The target was Ficolin-1-like, from the nasuta subgroup, possibly a single domain of it.

Target sequence: MASFFLGLDKIHALTTEFSQELLVILEDFQGTEVFEKYERFAIADEDELYALNTLTPGSGTAGDSLIHNKFYNFSTYDRDNDASDKNCAEERKGAWWYKNCTRAQFTGIYNGTSSLGIYWSEFRNKTSLKKTIMMIRPRKISYIDDD

Starting nanobody, numbered sequentially along the chain: QVQLQESGGGLVAAGGSLRLSCAASGNTFNINAMGWYRQAPGKERELVASITTLGFTDYADSVKGRFTISRDNAKNTVYLAMASLKPEDTAVYYCAALKSDGIVIFASGDGVYNYWGQGTQVTVSS

A model of the two together, with the target as the first chain:
């Protein structure tokens, strides 16, 4: 299993420099691949706790499980910035834009059970996913790249 | 649109060292990460090491302290230095790359790499 995270400061810089589209690609363990595209995506800087402050409604085949976290701060196990009394990141074993807590996370336990896994509720509920990818590109020409 | 070519495999005695190379050619624009997988006979393919374009590395627990991944951006080449080799390191080693039209900001799970080399055999004799 592999993981990759570009880093919040770099994501903020890129999404501030140019307006970015976000493409989410998901695959379940049965080999079904789906996607969700957002025409605008950005996060705030560290002073604003990297909040998910720009997200247009999603479109695609996955359903939109990210929009529910719009405007919430990024939380980690040692920085509880979520909208609940408990530390969502610690409880869910991840790092994400938690509310109370989330309908999706890509930072959970690989093949974890229930809300501890890597999941996207509108696609397979909280069943763990085999693969998740998030990528951005500038909005000047609208391409869908799902290769 | 990108080709990956492994080299440097072979036979080596236990405790020995090898250095694998993976050269990327063709359209190498927007390679977000490269890595090494291995597959031993009768086993599933597993990630060994990965490196991003920013130089961040990750390793399987079984190889930490013995294997080192590095890259030469000028040559579009990634290396796997393998030291203190054990018979259980015997496998076909595959180079893999994650290439996209955009910038990958997050990826997790199995099968995130979309380009693969043909593999190079590493055999560690007991």
């Amino acid at each position: 299993m592999a993981s990759f995270f570009l880093g919040l400061d770099k994501i903020h810089a890129l999404t501030t420099e140019f307006s970015q589209e976000l493409l989410v690609i998901l695959e379940d363990f049965q080999g079904t691949e789906v996607f969700e595209k957002y025409e605008r995506f950005a996060i705030a800087d560290e002073d604003e706790l990297y909040a998910l402050n720009t997200l247009t409604p999603g479109s695609g085949t996955a359903g939109d499980s990210l929009i529910h976290n719009k405007f919430y701060n990024f939380s980690t196990y040692d920085r509880d910035n979520d909208a609940s009394d408990k530390n969502c990141a610690e409880e869910r074993k991840g790092a994400w834009w938690y509310k109370n807590c989330t309908r999706a996370q890509f930072t959970g336990i690989y093949n974890g059970t229930s809300s501890l896994g890597i999941y996207w509720s509108e696609f397979r509920n909280k069943t763990s996913l085999k693969k998740t990818i998030m990528m951005i590109r500038p909005r000047k020409i609208s391409y869908i790249d799902d290769d | 649109q990108v080709q990956l070519q492994e080299s440097g495999g072979g036979l080596v005695a236990a405790g020995g060292s090898l250095r694998l190379s993976c050269a990327a050619s063709g359209n190498t624009f927007n390679i977000n990460a490269m890595g090494w997988y291995r597959q031993a006979p009768g086993k599933e393919r597993e990630l060994v090491a990965s490196i991003t374009t920013l130089g961040f590395t990750d390793y399987a627990d079984s190889v930490k302290g013995r294997f080192t991944i590095s890259r030469d951006n000028a040559k579009n080449t990634v290396y796997l230095a393998m030291a203190s080799l054990k018979p259980e390191d015997t496998a076909v080693y595959y180079c893999a790359a994650l290439k996209s039209d955009g910038i990958v900001i997050f990826a997790s799970g199995d099968g995130v790499y979309n380009y693969w080399g043909q593999g190079t055999q590493v055999t560690v004799s007991s």

All structures and binding changes described here were computational predictions, unconfirmed by measurement.

## Mutant 1: position 109

Changing glycine 109 to tyrosine in CDR3 was predicted to weaken binding relative to the parent, the starting nanobody. The tyrosine lay against target Lys131 but lost glycine's backbone hydrogen bond to Ala2. Binder Asp110 also lost its backbone bond to target Lys130. Despite small gains nearby, a bulky ring probably suited this stretch poorly.

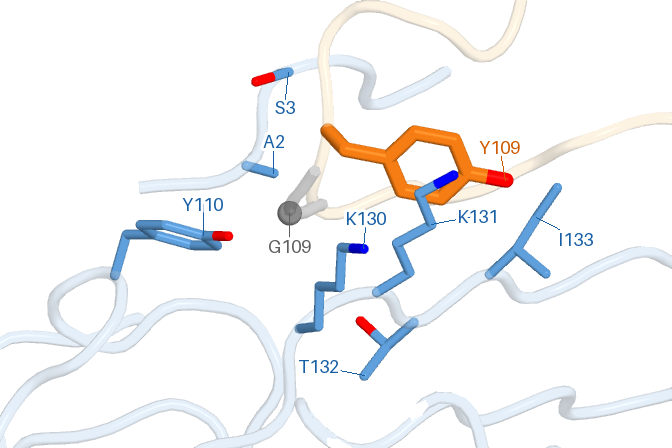
Glycine 109 to tyrosine near target Ala2, Lys130 and Lys131, with the old residue gray, the new one orange and target residues blue. Only one of the repeated predictions is pictured each time, with dashes for its possible hydrogen bonds; the discussion ignores those that don't recur across predictions.

## Mutant 2: positions 54 and 105

Together, leucine 54 to tryptophan in CDR2 and isoleucine 105 to histidine in CDR3 were predicted to be strongly deleterious. No reliable bound structure emerged. Leu54 had touched target Leu6, while Ile105 had sat among target Leu6, Ile11, Phe41, Met134 and Ile136. Polar histidine plausibly suited that greasy pocket badly, but the tryptophan may also have contributed.

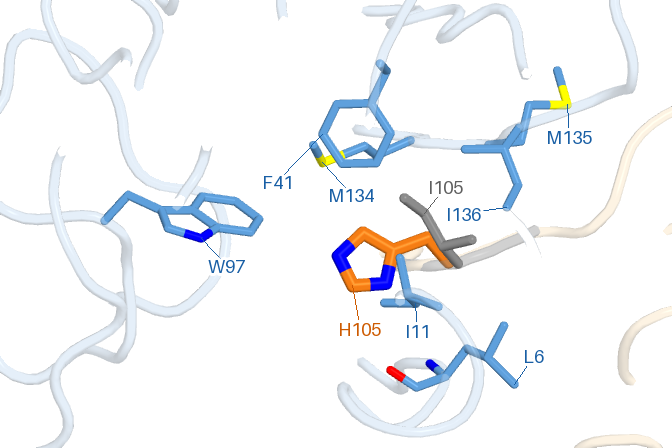
Isoleucine 105 to histidine among target Leu6, Ile11, Phe41, Met134 and Ile136.

## Mutant 3: position 112

With valine 112 to glutamate in CDR3, the nanobody was predicted to bind more weakly. Valine had rested against target Lys131. Glutamate might seem a natural partner for lysine, but the mutant could not be placed with confidence. The nonpolar part of the lysine may have mattered more than its charge.

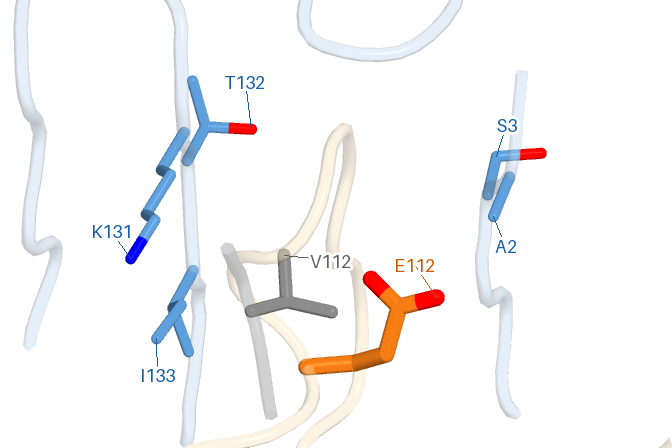
Valine 112 to glutamate beside target Lys131 and Ile133.

## Mutant 4: positions 52 and 112

Combining threonine 52 to valine in CDR2 with valine 112 to glutamate was predicted to weaken binding greatly. Thr52 had contacted target Phe4, and the binding mode was again uncertain. The drop exceeded that for glutamate alone, hinting that losing the threonine hydroxyl added a cost.

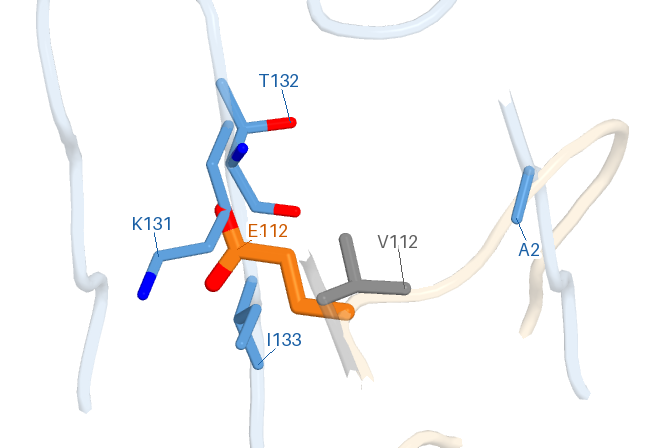
Valine 112 to glutamate near target Lys131 and Ile133, with the mutant overlaid on the parent's pose.

## Mutant 5: position 114

The CDR3 replacement asparagine 114 to tyrosine was predicted to be deleterious. Asparagine had made no lasting target contact, and tyrosine only grazed target Ile133. Binder Phe56 gained contacts with target Leu6 and Lys10, but binder Asp110 stopped packing against target Tyr110 and Lys130, apparently a poor exchange.

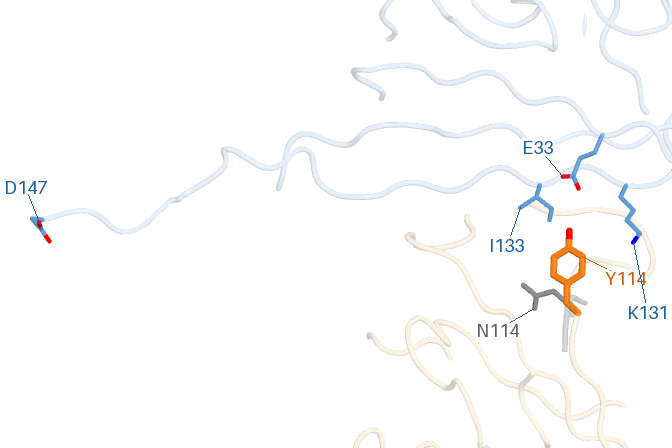
Asparagine 114 to tyrosine near target Lys131 and Ile133.

## Mutant 6: positions 108 and 110

Serine 108 to valine and aspartate 110 to glutamate, both in CDR3, were together predicted to strengthen binding. Valine kept the backbone bond to target Thr132 and added a hydrophobic contact with Ile118. The longer glutamate retained aspartate's contacts, reached target Met1 and gained a backbone-mediated hydrogen bond with target Tyr110. Either replacement could have supplied the benefit, and both entered the new parent.

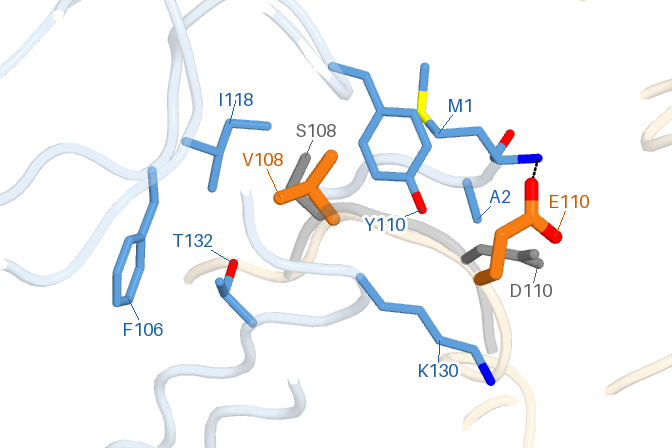
Serine 108 to valine and aspartate 110 to glutamate near target Tyr110, Ile118, Lys130 and Thr132.

## Mutant 7: positions 106 and 107

A mutant carrying phenylalanine 106 to isoleucine and alanine 107 to valine in CDR3 was predicted to bind far more weakly. It had no dependable docked structure. The binder's ring had nestled against target Phe5, Phe106, Thr107 and Met134, while alanine had touched Ile133 and hydrogen-bonded to the Phe4 backbone. Lost aromatic packing or crowding by two beta-branched residues could have been responsible.

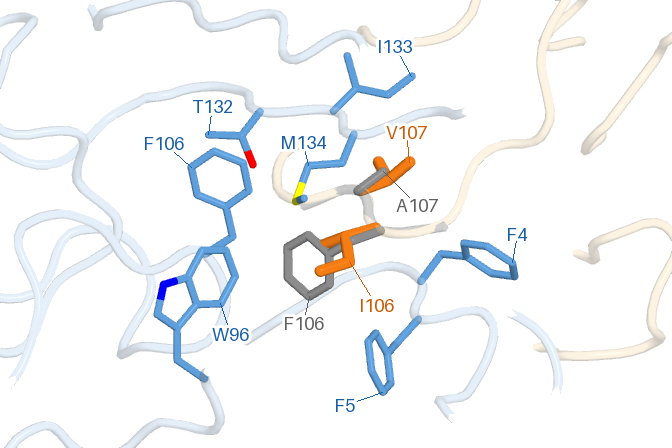
Phenylalanine 106 to isoleucine and alanine 107 to valine near target Phe4, Phe5, Phe106 and Met134.

## Mutant 8: position 113

Changing tyrosine 113 to lysine in CDR3 was predicted to be highly deleterious. Tyrosine had leaned on target Ala2, whereas lysine found no stable partner. Binder Ala33 also lost target Phe4, and binder Glu110 lost packing with target Met1 and Tyr110. The ring may have braced the surrounding loops.

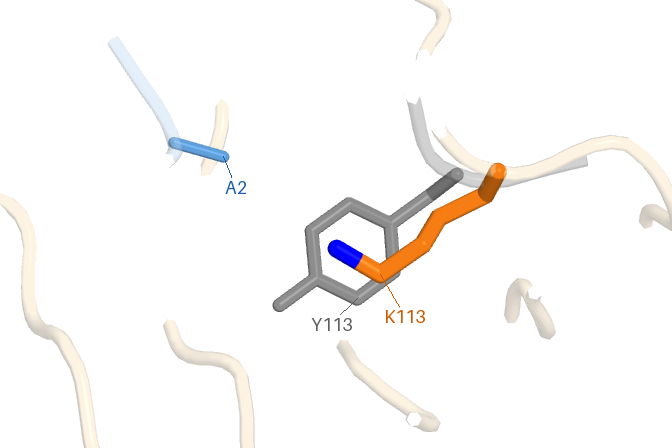
Tyrosine 113 to lysine near target Ala2.

## Mutant 9: position 113

Tyrosine 113 to arginine was predicted to weaken binding severely. Packing against target Ala2, between binder Ala33 and target Phe4, and between binder Glu110 and target Tyr110 disappeared again. In CDR2, Phe56 gained target Leu6 and Lys10 while Leu54 lost Lys10. Flexible, positive side chains seemed poor substitutes for this ring.

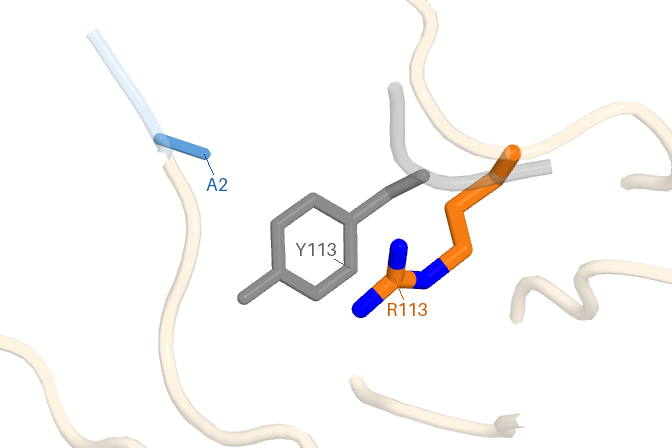
Tyrosine 113 to arginine near target Ala2.

## Mutant 10: position 100

Serine 100 to threonine in CDR3 was predicted to be beneficial, and the replacement was carried forward. Both residues touched target Met135, so the contacts did not explain the gain. The extra methyl group may have improved the fit or steadied the loop.

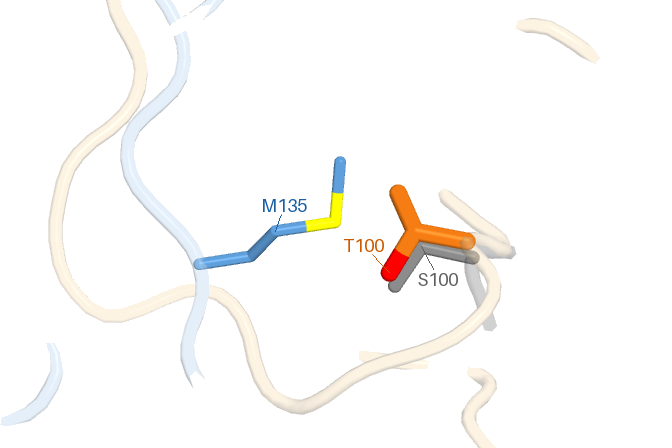
Serine 100 to threonine beside target Met135.

## Mutant 11: position 33

Much weaker binding was predicted for alanine 33 to isoleucine in CDR1. Both side chains contacted target Phe4, but binder Ala107 lost its packing against target Ile133. The larger residue may have crowded a tight space and displaced CDR3.

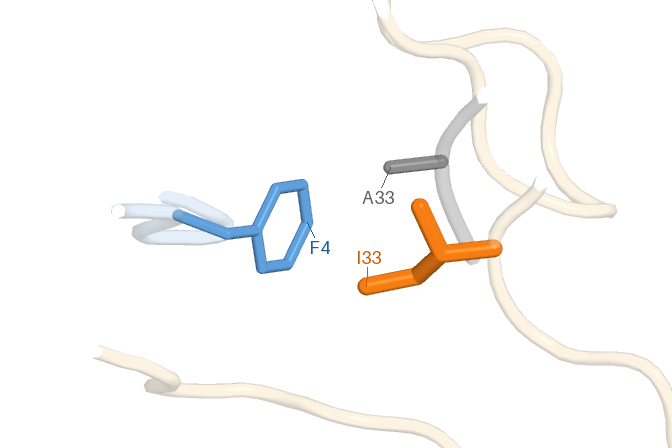
Alanine 33 to isoleucine beside target Phe4.

## Mutant 12: positions 106 and 109

Phenylalanine 106 to glycine, paired with glycine 109 to phenylalanine, was predicted to weaken binding drastically. No trustworthy complex was obtained. The pair removed a CDR3 ring that had contacted target Phe5, Thr107 and Met134, and added one where glycine had bonded to the target's Ala2 backbone. Both changes resembled earlier unfavorable ones, and their effects could not be separated.

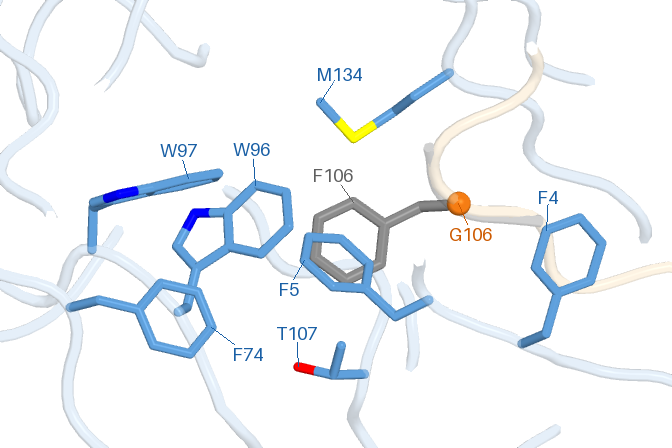
Phenylalanine 106 to glycine near target Phe5, Trp96, Thr107 and Met134.

## Mutant 13: position 105

Isoleucine 105 to leucine was predicted to be neutral, and the parent was retained. Leucine kept the backbone bonds to target Leu6 and Met134 and the packing against Ile11, Phe41, Met134 and Ile136, giving up only packing with Leu6. The pocket appeared to accept either aliphatic shape.

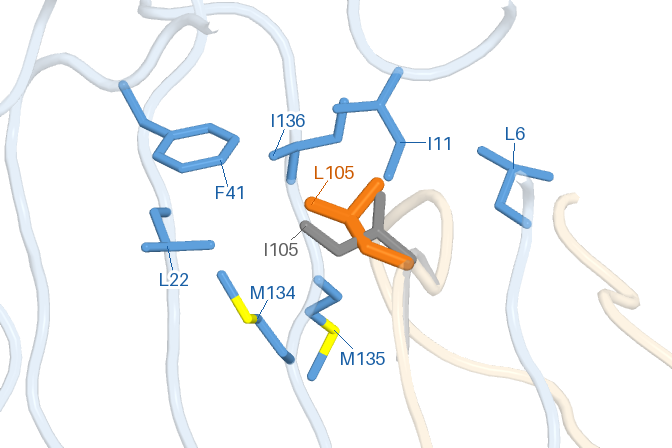
Isoleucine 105 to leucine among target Leu6, Ile11, Phe41 and Met134.

## Mutant 14: position 107

The mutant with alanine 107 to proline was predicted to bind more tightly and became the parent. Proline, which has no backbone NH, lost alanine's hydrogen bond to target Phe4 and its contact with Ile133, and only brushed Thr132.

The nanobody also shifted on the target. Binder Thr52 and Val104 left target Phe4, and binder Ile105 lost its backbone bond to target Leu6. In exchange, binder Leu54 reached target Ile11, and binder Phe56 settled against target Phe4 and Gly7. The benefit probably came from this CDR2 packing or a stiffer CDR3.

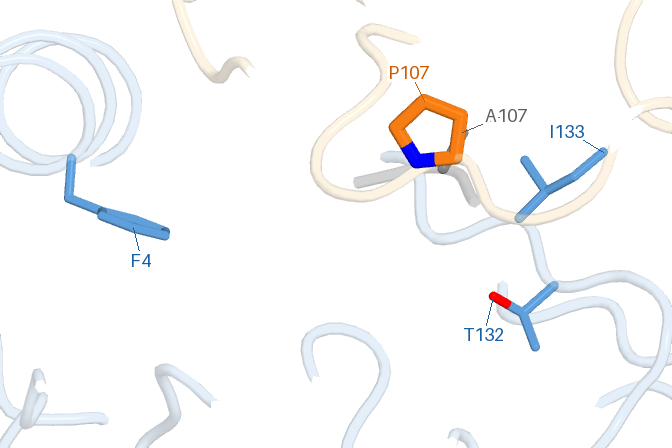
Alanine 107 to proline near target Phe4, Thr132 and Ile133.

## Mutant 15: position 58

Predicted binding was essentially unchanged by aspartate 58 to asparagine in CDR2. Neither residue consistently touched the target, which probably explains why removing the charge mattered little. The replacement was not kept.

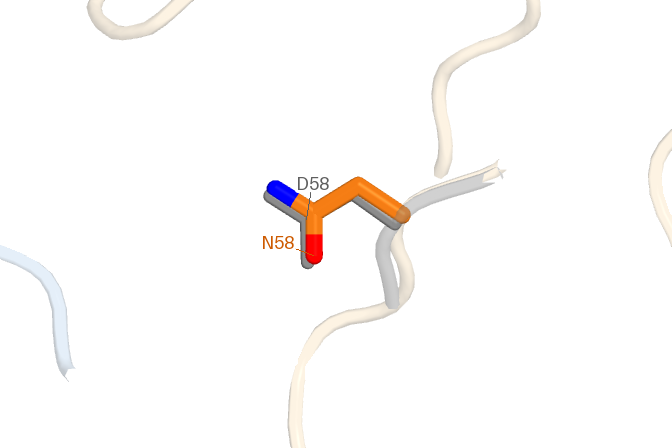
Aspartate 58 to asparagine, with no target residue close enough to draw.

## Mutant 16: positions 29 and 105

Phenylalanine 29 to serine in CDR1, together with isoleucine 105 to leucine, was predicted to be neutral. Position 29 made no persistent target contact either way. Leucine added target Phe41 and Ile136 to isoleucine's contacts with Ile11 and Met134, and binder Phe106 reached target Trp97. These extra contacts brought no clear advantage, so the parent stayed.

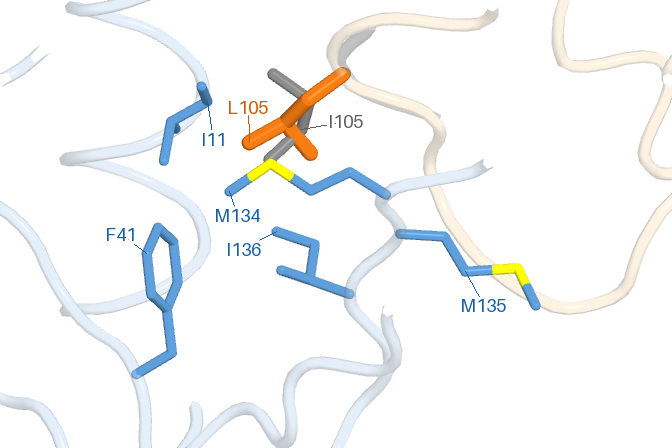
Isoleucine 105 to leucine among target Ile11, Phe41, Met134 and Ile136.

## What the predictions favored

The best design was mutant 14, carrying Thr100, Pro107, Val108 and Glu110. It had a confidently modelled interface and was predicted to bind far more tightly than the starting nanobody.

Final sequence: QVQLQESGGGLVAAGGSLRLSCAASGNTFNINAMGWYRQAPGKERELVASITTLGFTDYADSVKGRFTISRDNAKNTVYLAMASLKPEDTAVYYCAALKTDGIVIFPVGEGVYNYWGQGTQVTVSS

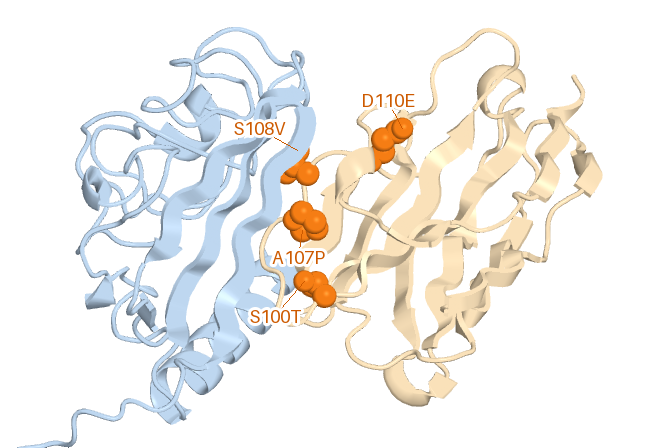
The final complex, with the target pale blue, the binder pale orange and side chains that differ from the start shown as orange spheres.

The predictions favored a largely hydrophobic CDR3 running along a target strand, with binder Ile103, Ile105 and Val108 forming backbone bonds to target Ile136, Met134 and Thr132, respectively. Binder position 105 suited isoleucine or leucine against target Ile11 and Met134. The aromatic ring at binder position 106 sat among target Phe4, Phe74, Trp96 and Phe106. Valines suited binder position 108, by target Ile118, and position 112, by target Lys131 and Ile133. In CDR2, hydrophobic Leu54 and Phe56 covered the target helix around Ile11.

Modest replacements were favored on the binder: threonine at 100, proline at 107, and valine at 108 paired with glutamate at 110, although Thr100 and Glu110 made no steady target contact in the final model. The predictions argued against bulk at 33, 109 and 114, glutamate at 112, and lysine or arginine in place of Tyr113. They also disfavored the paired replacements that made position 105 polar or removed the ring at 106.